The starting design was a 120-residue nanobody (VHH) directed at a fungal HPt domain-containing protein. Nothing here was measured at the bench: the structures and the effects on binding all came from computational prediction.

Target sequence: MTTFDQLLDMDDEDDHGFSFSIVSNYFEQAEATFKEMDTALNKGDLSELSRLGHFLKGSSAAIGLSKVKKTCERIQNIGNRQDGEERLTEAEALKRIESLLEQVKEEYAEAEAHLKSIYEEAR

Starting nanobody: QVQLQESGGGLVQPGGSLRLSCTASESLDDILVMGWYRQISGKERELVARINIPLDYTDYSDSVKGRFTITRDNTKNTVYLQMNSLKRGDTAVYYCNAFALDDFGLEEIWGQGTQVTVSS

Predicted complex (target, then binder):
């Protein structure tokens, strides 16, 4: 929220074209990343899940999507078989990531709808 | 607090090239946007080029599209501006700009500027 407002504030006088281009590109990349996470989960590829979680964590932070960021951070850490101080087996990590992937897709869908409504009102 | 250091400015003939560098004092992982603005004498500061660091997305002013290219090197915490086909109208002080992400939002940071002079 606050970070997103500052993103809007970096736009020039010509509407919010720059911030919208950043947000639109984020939507494309996030949706592609979710598909890659689905593939990695089906293959049991924890290393790839961790890499993808790290990537989307950073992108989401830059847009100000704190819920998505936090869930991606957990995916990143659990892909390294860590959940807090708990060391996980491969099977435990995959099962937790399956649940978190469902959760983050819901968080993303809510954020996407909210952000799109902001740009429709700013038109 | 992130600090920005520009280099690479100088005197060049029309049609020539220069490469500007901007090095951040901290990792680019904490920076949302880096870019270049310029101030032509007697005018307000204007956007030249900027890059969304996490998404690797670039934006250019119309006056420099096709001539200037912004790139980055994460290992050196540096963003570059390759300026080709320079024109007298590109003469300006070029400022590096960044928006760094912290716990409370975005902090806007400016470099001290580097002079680019296009003259025969």
């Amino acid at each position: 929220m606050t970070t997103f407002d500052q993103l809007l504030d970096m736009d020039d006088e010509d509407d919010h074209g720059f911030s919208f281009s950043i947000v639109s590109n984020y939507f494309e990349q996030a949706e592609a990343t979710f598909k890659e996470m689905d593939t990695a989960l089906n293959k049991g590829d924890l290393s790839e899940l961790s890499r993808l979680g790290h990537f989307l964590k950073g992108s989401s932070a830059a847009i100000g999507l704190s819920k998505v960021k936090k869930t991606c951070e957990r995916i990143q850490n659990i892909g390294n078989r860590q959940d807090g101080e708990e060391r996980l087996t491969e099977a435990e990590a995959l099962k937790r990531i399956e649940s978190l992937l469902e959760q983050v897709k819901e968080e993303y869908a809510e954020a996407e709808a909210h952000l799109k409504s902001i740009y429709e009102e700013a038109r | 607090q992130v600090q920005l250091q520009e280099s690479g400015g100088g005197l060049v003939q029309p049609g020539g090239s220069l490469r500007l560098s901007c090095t951040a004092s901290e990792s680019l992982d904490d920076i949302l946007v880096m870019g270049w603005y310029r101030q032509i004498s007697g005018k307000e500061r204007e956007l030249v080029a900027r890059i969304n660091i996490p998404l690797d997305y670039t934006d250019y002013s119309d006056s420099v599209k096709g001539r200037f290219t912004i790139t980055r090197d994460n290992t050196k915490n540096t963003v570059y501006l390759q300026m080709n086909s320079l024109k007298r109208g590109d003469t300006a002080v070029y400022y590096c700009n960044a928006f760094a992400l912290d716990d409370f939002g975005l902090e806007e940071i400016w470099g001290q500027g580097t002079q680019v002079t296009v003259s025969s």

Residues are numbered sequentially along each chain, without an antibody numbering scheme. The nanobody sat against a mostly helical surface and reached it with all three CDRs. Val33 in CDR1 rested on the target's Met10 and Phe18. In CDR2, Arg50 hydrogen-bonded to the backbone of Met10, Arg50 and Asp59 both lay against Phe18, and Tyr57 met Ser21. From CDR3, Phe99 touched the target's Met10 and Leu106 its Leu7.

## Mutant 1: Y57K

Y57K replaced the binder's CDR2 tyrosine that lay against Ser21 of the target. Introducing it lowered the predicted affinity, and the starting design was kept. The mutant could not be placed on the target with confidence, so its contacts were unknown. A flexible, charged lysine was probably a poor substitute for a ring resting on the face of a helix.

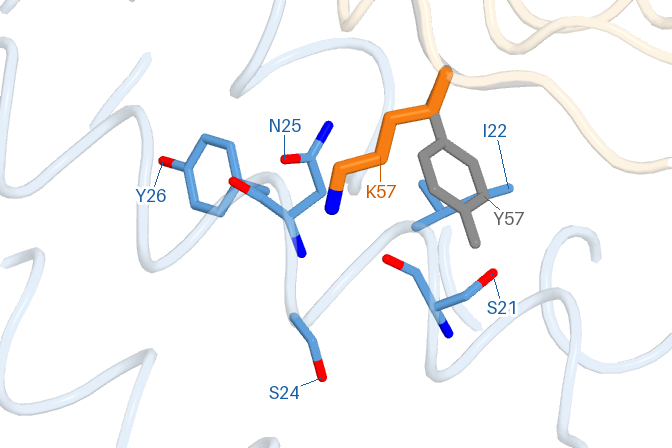
Y57K laid onto the earlier design's pose near target Ser21, Ile22 and Asn25, with the old side chain gray, the new one orange and target residues blue. Each close-up shows one of several predicted models, with close polar atoms joined by dashes; the description keeps to bonds found in a majority of the models.

## Mutant 2: L32K

The replacement was L32K, in CDR1, where the leucine only grazed the target's Leu7. The modelled hold on the target was looser, and the lysine was dropped. No reliable pose emerged. One possible reason was that a long, charged side chain would be costly to shield from water beside a hydrophobic residue such as Leu7.

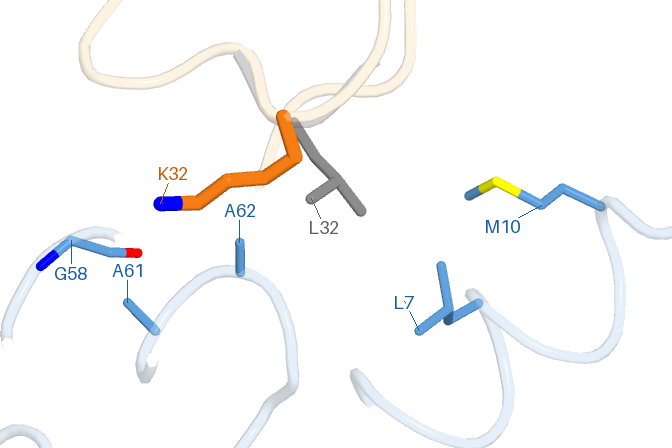
L32K laid onto the earlier design's pose, with target Leu7, Met10 and Ala62.

## Mutant 3: L106N

L106N changed the CDR3 leucine that packed against the target's Leu7. Set against the best design so far, still the original, its predicted affinity came out behind. The placement of the mutant was uncertain. Asparagine is close to leucine in size but polar, so it may have given up a hydrophobic contact without finding a partner for its amide.

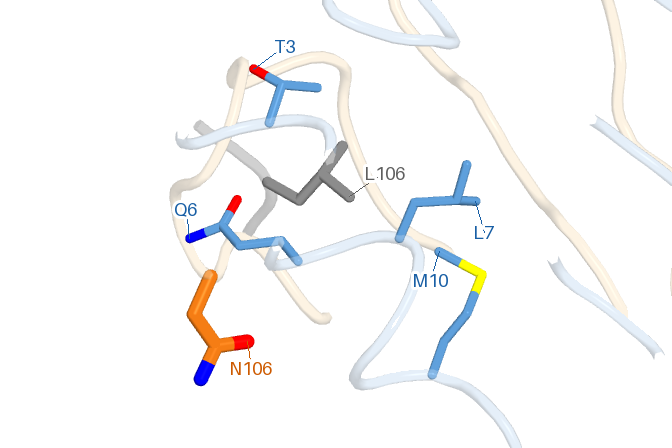
L106N laid onto the earlier design's pose, with target Thr3, Gln6, Leu7 and Met10.

## Mutant 4: L55F+Y57V

L55F+Y57V altered two CDR2 residues: Leu55, which just reached the target's Asn25, and Tyr57, which lay on its Ser21. Together they boosted predicted binding, and this mutant became the best design so far.

Phe55 spread across the target's Ile22, Asn25, Tyr26 and Gln29, while Val57 kept the Ser21 contact and added Phe18 and Ile22. A broad ring and a compact, branched side chain seemed to cover this helix better than the original pair. Neither replacement was tried alone, so the gain could not be assigned to either.

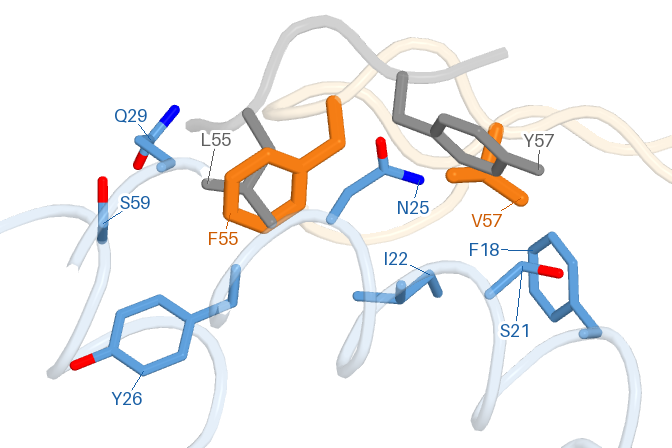
L55F+Y57V with target Phe18, Ser21, Ile22, Asn25, Tyr26 and Gln29.

## Mutant 5: V57M

V57M exchanged the new valine, seated against the target's Phe18, Ser21 and Ile22, for methionine. Introducing it lowered the computed affinity, so valine stayed. The model gave no trustworthy binding position. Since methionine is also nonpolar, shape was the likelier cause: its long, flexible chain may not have settled where the short valine did.

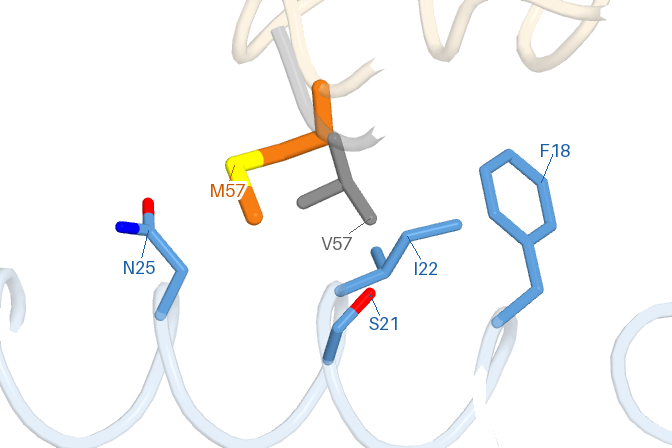
V57M beside target Phe18, Ser21 and Ile22.

## Mutant 6: D59Y+L106F

D59Y+L106F put aromatic rings in both CDR2 and CDR3. The binder's Asp59 had lain against the target's Phe18, and in the best design so far Leu106 rested on the target's Gln6 and made a backbone hydrogen bond to it. The predicted hold was far looser, and both replacements were discarded.

No dependable pose was found. Either ring might have crowded a contact that suited a smaller residue, but the pairing left it open whether one or both did the damage.

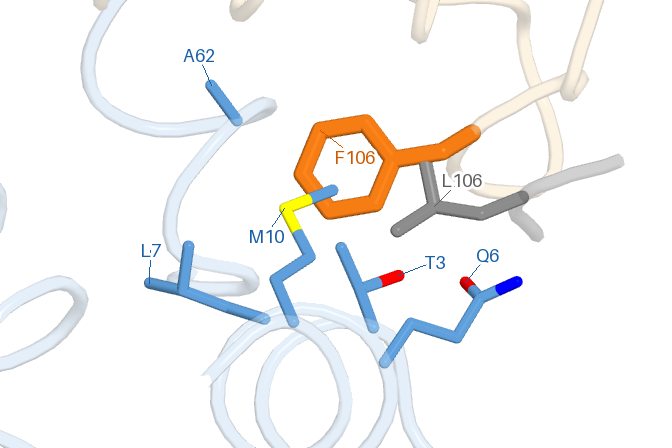
The L106F replacement with target Thr3, Gln6, Leu7 and Met10.

## Mutant 7: V57Q

V57Q put a polar amide in place of the valine touching the target's Phe18, Ser21 and Ile22. Its predicted affinity fell behind that of the best design so far, and valine was again retained. This mutant also lacked a convincing pose. Glutamine shares the length and flexibility of lysine and methionine, which strengthened the inference that such side chains fitted this spot poorly, whatever their polarity.

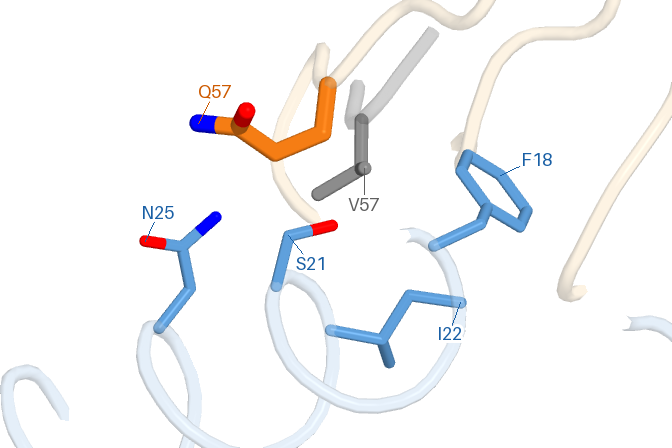
V57Q beside target Phe18, Ser21 and Ile22.

## Mutant 8: P54L

P54L removed a CDR2 proline that had only a glancing contact with the target's Ala62. In this binder it boosted modelled binding and was carried forward. Leu54 touched Ala62 just as lightly, so the contacts did not explain the gain. Proline restricts the backbone, and its removal may have let the loop settle more comfortably.

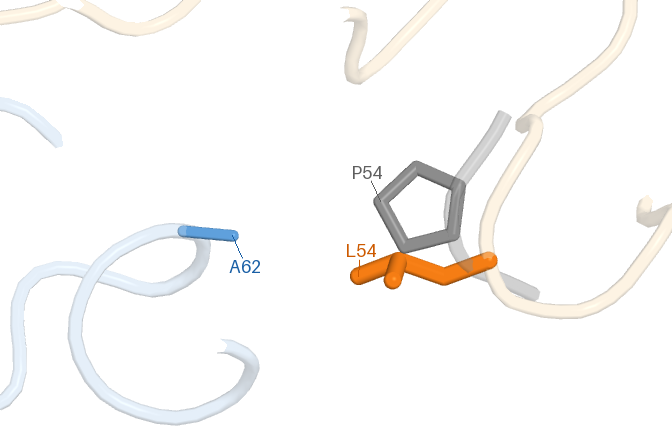
P54L next to target Ala62.

## Mutant 9: F104E

F104E placed a negative charge in CDR3, at a phenylalanine with no lasting contact with the target. The predicted affinity stayed about the same, and the replacement was not adopted. Glu104 did not engage the target either. The position probably faced solvent, where even a drastic change in chemistry mattered little to binding.

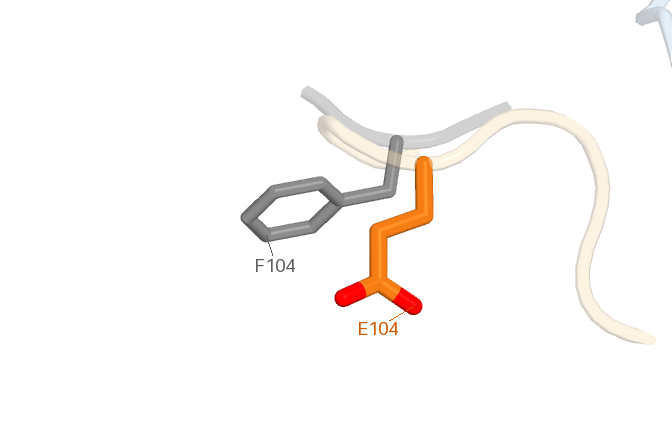
F104E, with no target residue close enough to be drawn.

## Mutant 10: F99Y

F99Y added a hydroxyl to the CDR3 ring that lay on the target's Met10. The computed hold was neither tighter nor looser to any real degree, and Phe99 stayed. Tyr99 still packed against Met10, although the binder's Val57 lost its contact with the target's Ile22. The ring common to both residues appeared to do the work, with no evident benefit from the hydroxyl.

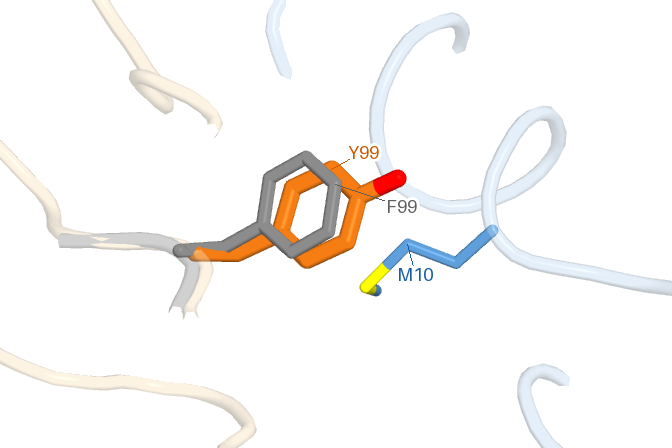
F99Y against target Met10.

## Mutant 11: L32S

L32S shortened the CDR1 leucine, which by then brushed the target's Leu7, Met10 and Ala62. Its predicted affinity came out ahead, making this mutant the best design so far.

Ser32 had no persistent contact with the target, so new packing by this residue could not account for the result. With lysine worse than leucine and serine better, the position seemed to favor a small side chain, perhaps because a larger one got in the way without contributing much.

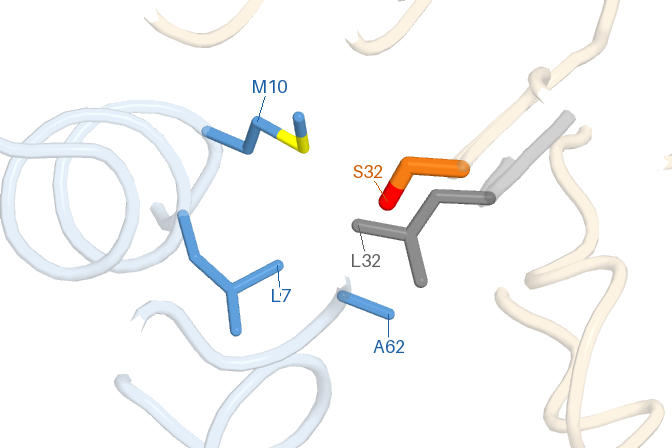
L32S near target Leu7, Met10 and Ala62.

## Mutant 12: F55W

F55W enlarged the CDR2 ring that covered the target's Ile22, Asn25, Tyr26 and Gln29. It left predicted binding essentially unaltered, and phenylalanine was kept. Trp55 preserved those contacts and also reached the target's Ser59 and Ile63, but the binder's Leu54 lost a contact it had by then formed with Ser59. The larger ring may simply have taken over surface from its neighbor, for no net gain.

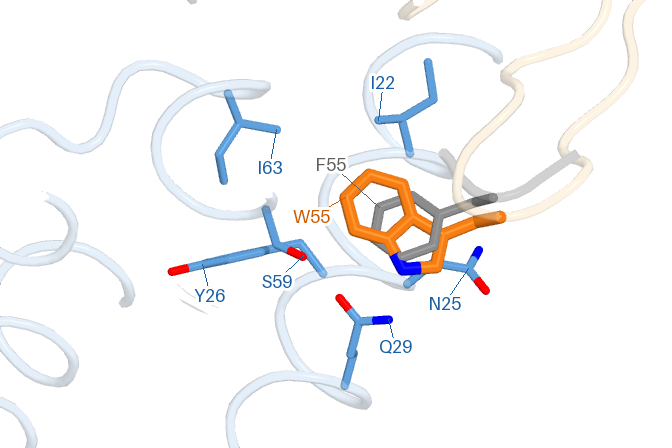
F55W with target Ile22, Asn25, Tyr26, Gln29, Ser59 and Ile63.

## Mutant 13: V33T

V33T swapped a methyl group for a hydroxyl on the CDR1 valine that sat against the target's Met10 and Phe18. Introducing it lowered the modelled affinity, so Val33 remained. Thr33 touched the same residues, as might be expected from its nearly identical shape. The loss therefore pointed to polarity: a hydroxyl pressed against these hydrophobic side chains would give up water with little in return.

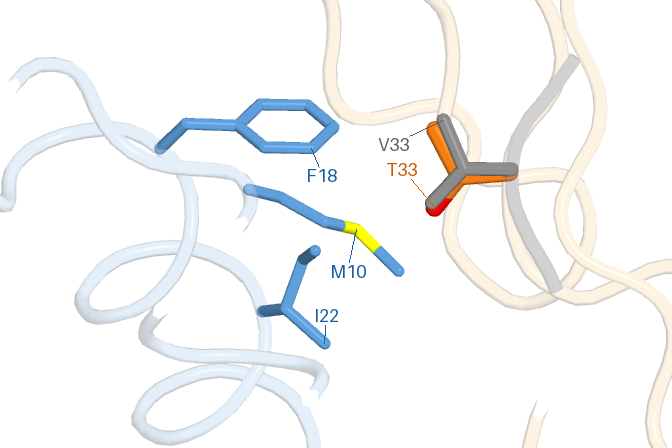
V33T with target Met10, Phe18 and Ile22.

## Mutant 14: N52F

The replacement was N52F, at a CDR2 asparagine lying against the target's Ile22. The predicted hold was tighter, and the mutant took over as the best design so far.

Phe52 kept the Ile22 contact and extended to the target's Phe18, while in CDR3 the binder's Leu106 regained its packing on Leu7. Trading an amide for an aromatic ring probably matched this hydrophobic patch better. The change in CDR3 suggested that the nanobody as a whole had also shifted a little.

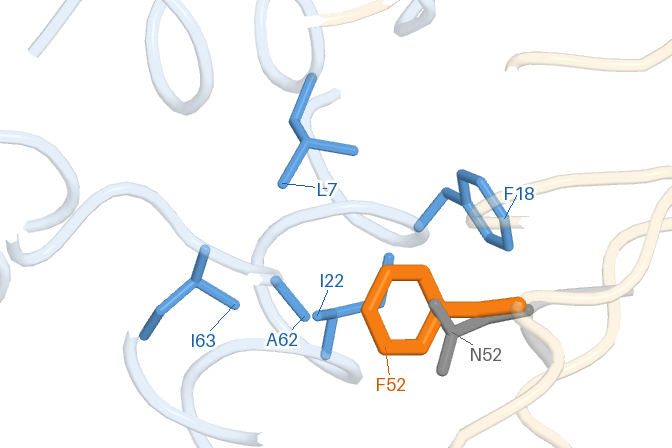
N52F with target Leu7, Phe18, Ile22, Ala62 and Ile63.

## Mutant 15: F104E

F104E was tried again on the updated binder, in which Phe104 lightly brushed the target's Thr2. Its predicted affinity came out roughly even with the best design so far, which was left as it was. Glu104 made no stable contact. Losing the faint touch on Thr2 apparently cost nothing, consistent with a position at the fringe of the interface.

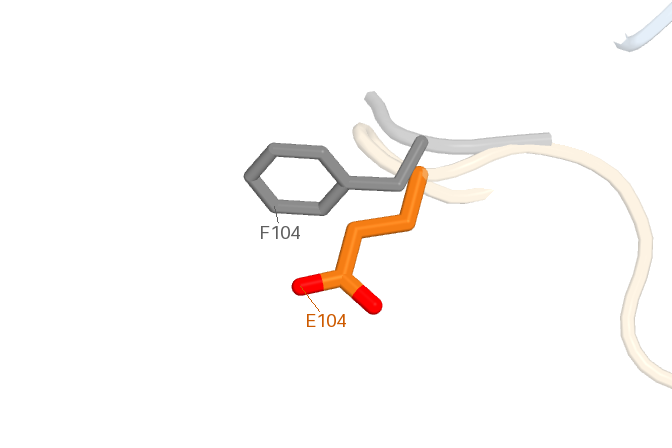
F104E in the later design, with no target residue near enough to be shown.

## Mutant 16: V57H

V57H brought a polar ring to the CDR2 position where valine met the target's Phe18, Ser21 and Ile22. It sharply reduced predicted binding and was rejected.

His57 still touched Phe18 and Ser21 but no longer reached Ile22. Elsewhere, the binder's Phe52 came off the target's Phe18, and Leu106 came off Leu7. The bulkier side chain seemed to disturb the seating of the nanobody well beyond its own site, in keeping with the preference for a compact residue here.

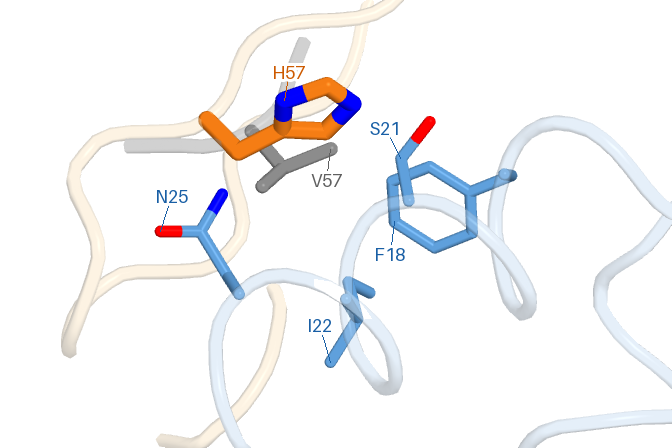
V57H beside target Phe18, Ser21, Ile22 and Asn25.

## The final design

The best design overall was mutant 14, carrying L32S+N52F+P54L+L55F+Y57V. It was predicted to bind far better than the starting nanobody, and its interface was modelled with confidence.

Final sequence: QVQLQESGGGLVQPGGSLRLSCTASESLDDISVMGWYRQISGKERELVARIFILFDVTDYSDSVKGRFTITRDNTKNTVYLQMNSLKRGDTAVYYCNAFALDDFGLEEIWGQGTQVTVSS

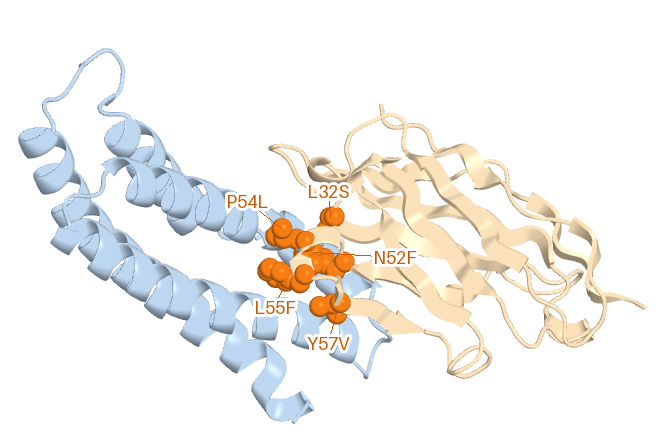
The whole final complex, with the target pale blue, the binder pale orange and the side chains that differ from the start as orange spheres.

## What the target wants from a binder

The predictions favored close, nonpolar coverage of the target's Met10, Phe18 and Ile22. On the binder, that meant a hydrophobic valine at 33, an aromatic ring at 52 and a compact valine at 57. Phenylalanine or tyrosine served at 99 over Met10, and phenylalanine or tryptophan at 55 over the stretch from Ile22 to Gln29. The binder's Arg50 hydrogen-bonded to the Met10 backbone and, like its Asp59, lay against Phe18, though neither residue was varied alone.

Around that core, the models favored leucine at binder position 106, against the target's Thr3, Gln6 and Leu7, with a backbone hydrogen bond to Gln6. Leucine was preferred to proline at 54 and ended up on the target's Ser59, while the untested Leu101 covered Ala61 and Ala62. Position 32 did best with a small serine, and 104 accepted either a ring or a charge.

The replacements that the predictions argued against were long or bulky side chains in place of Val57, lysine at 32, polar substitutes at 33 or 106, and the combination of rings at 59 and 106. Touching more of the target was not enough in itself: the modelled gains mostly went with side chains whose size and polarity matched the surface beneath them.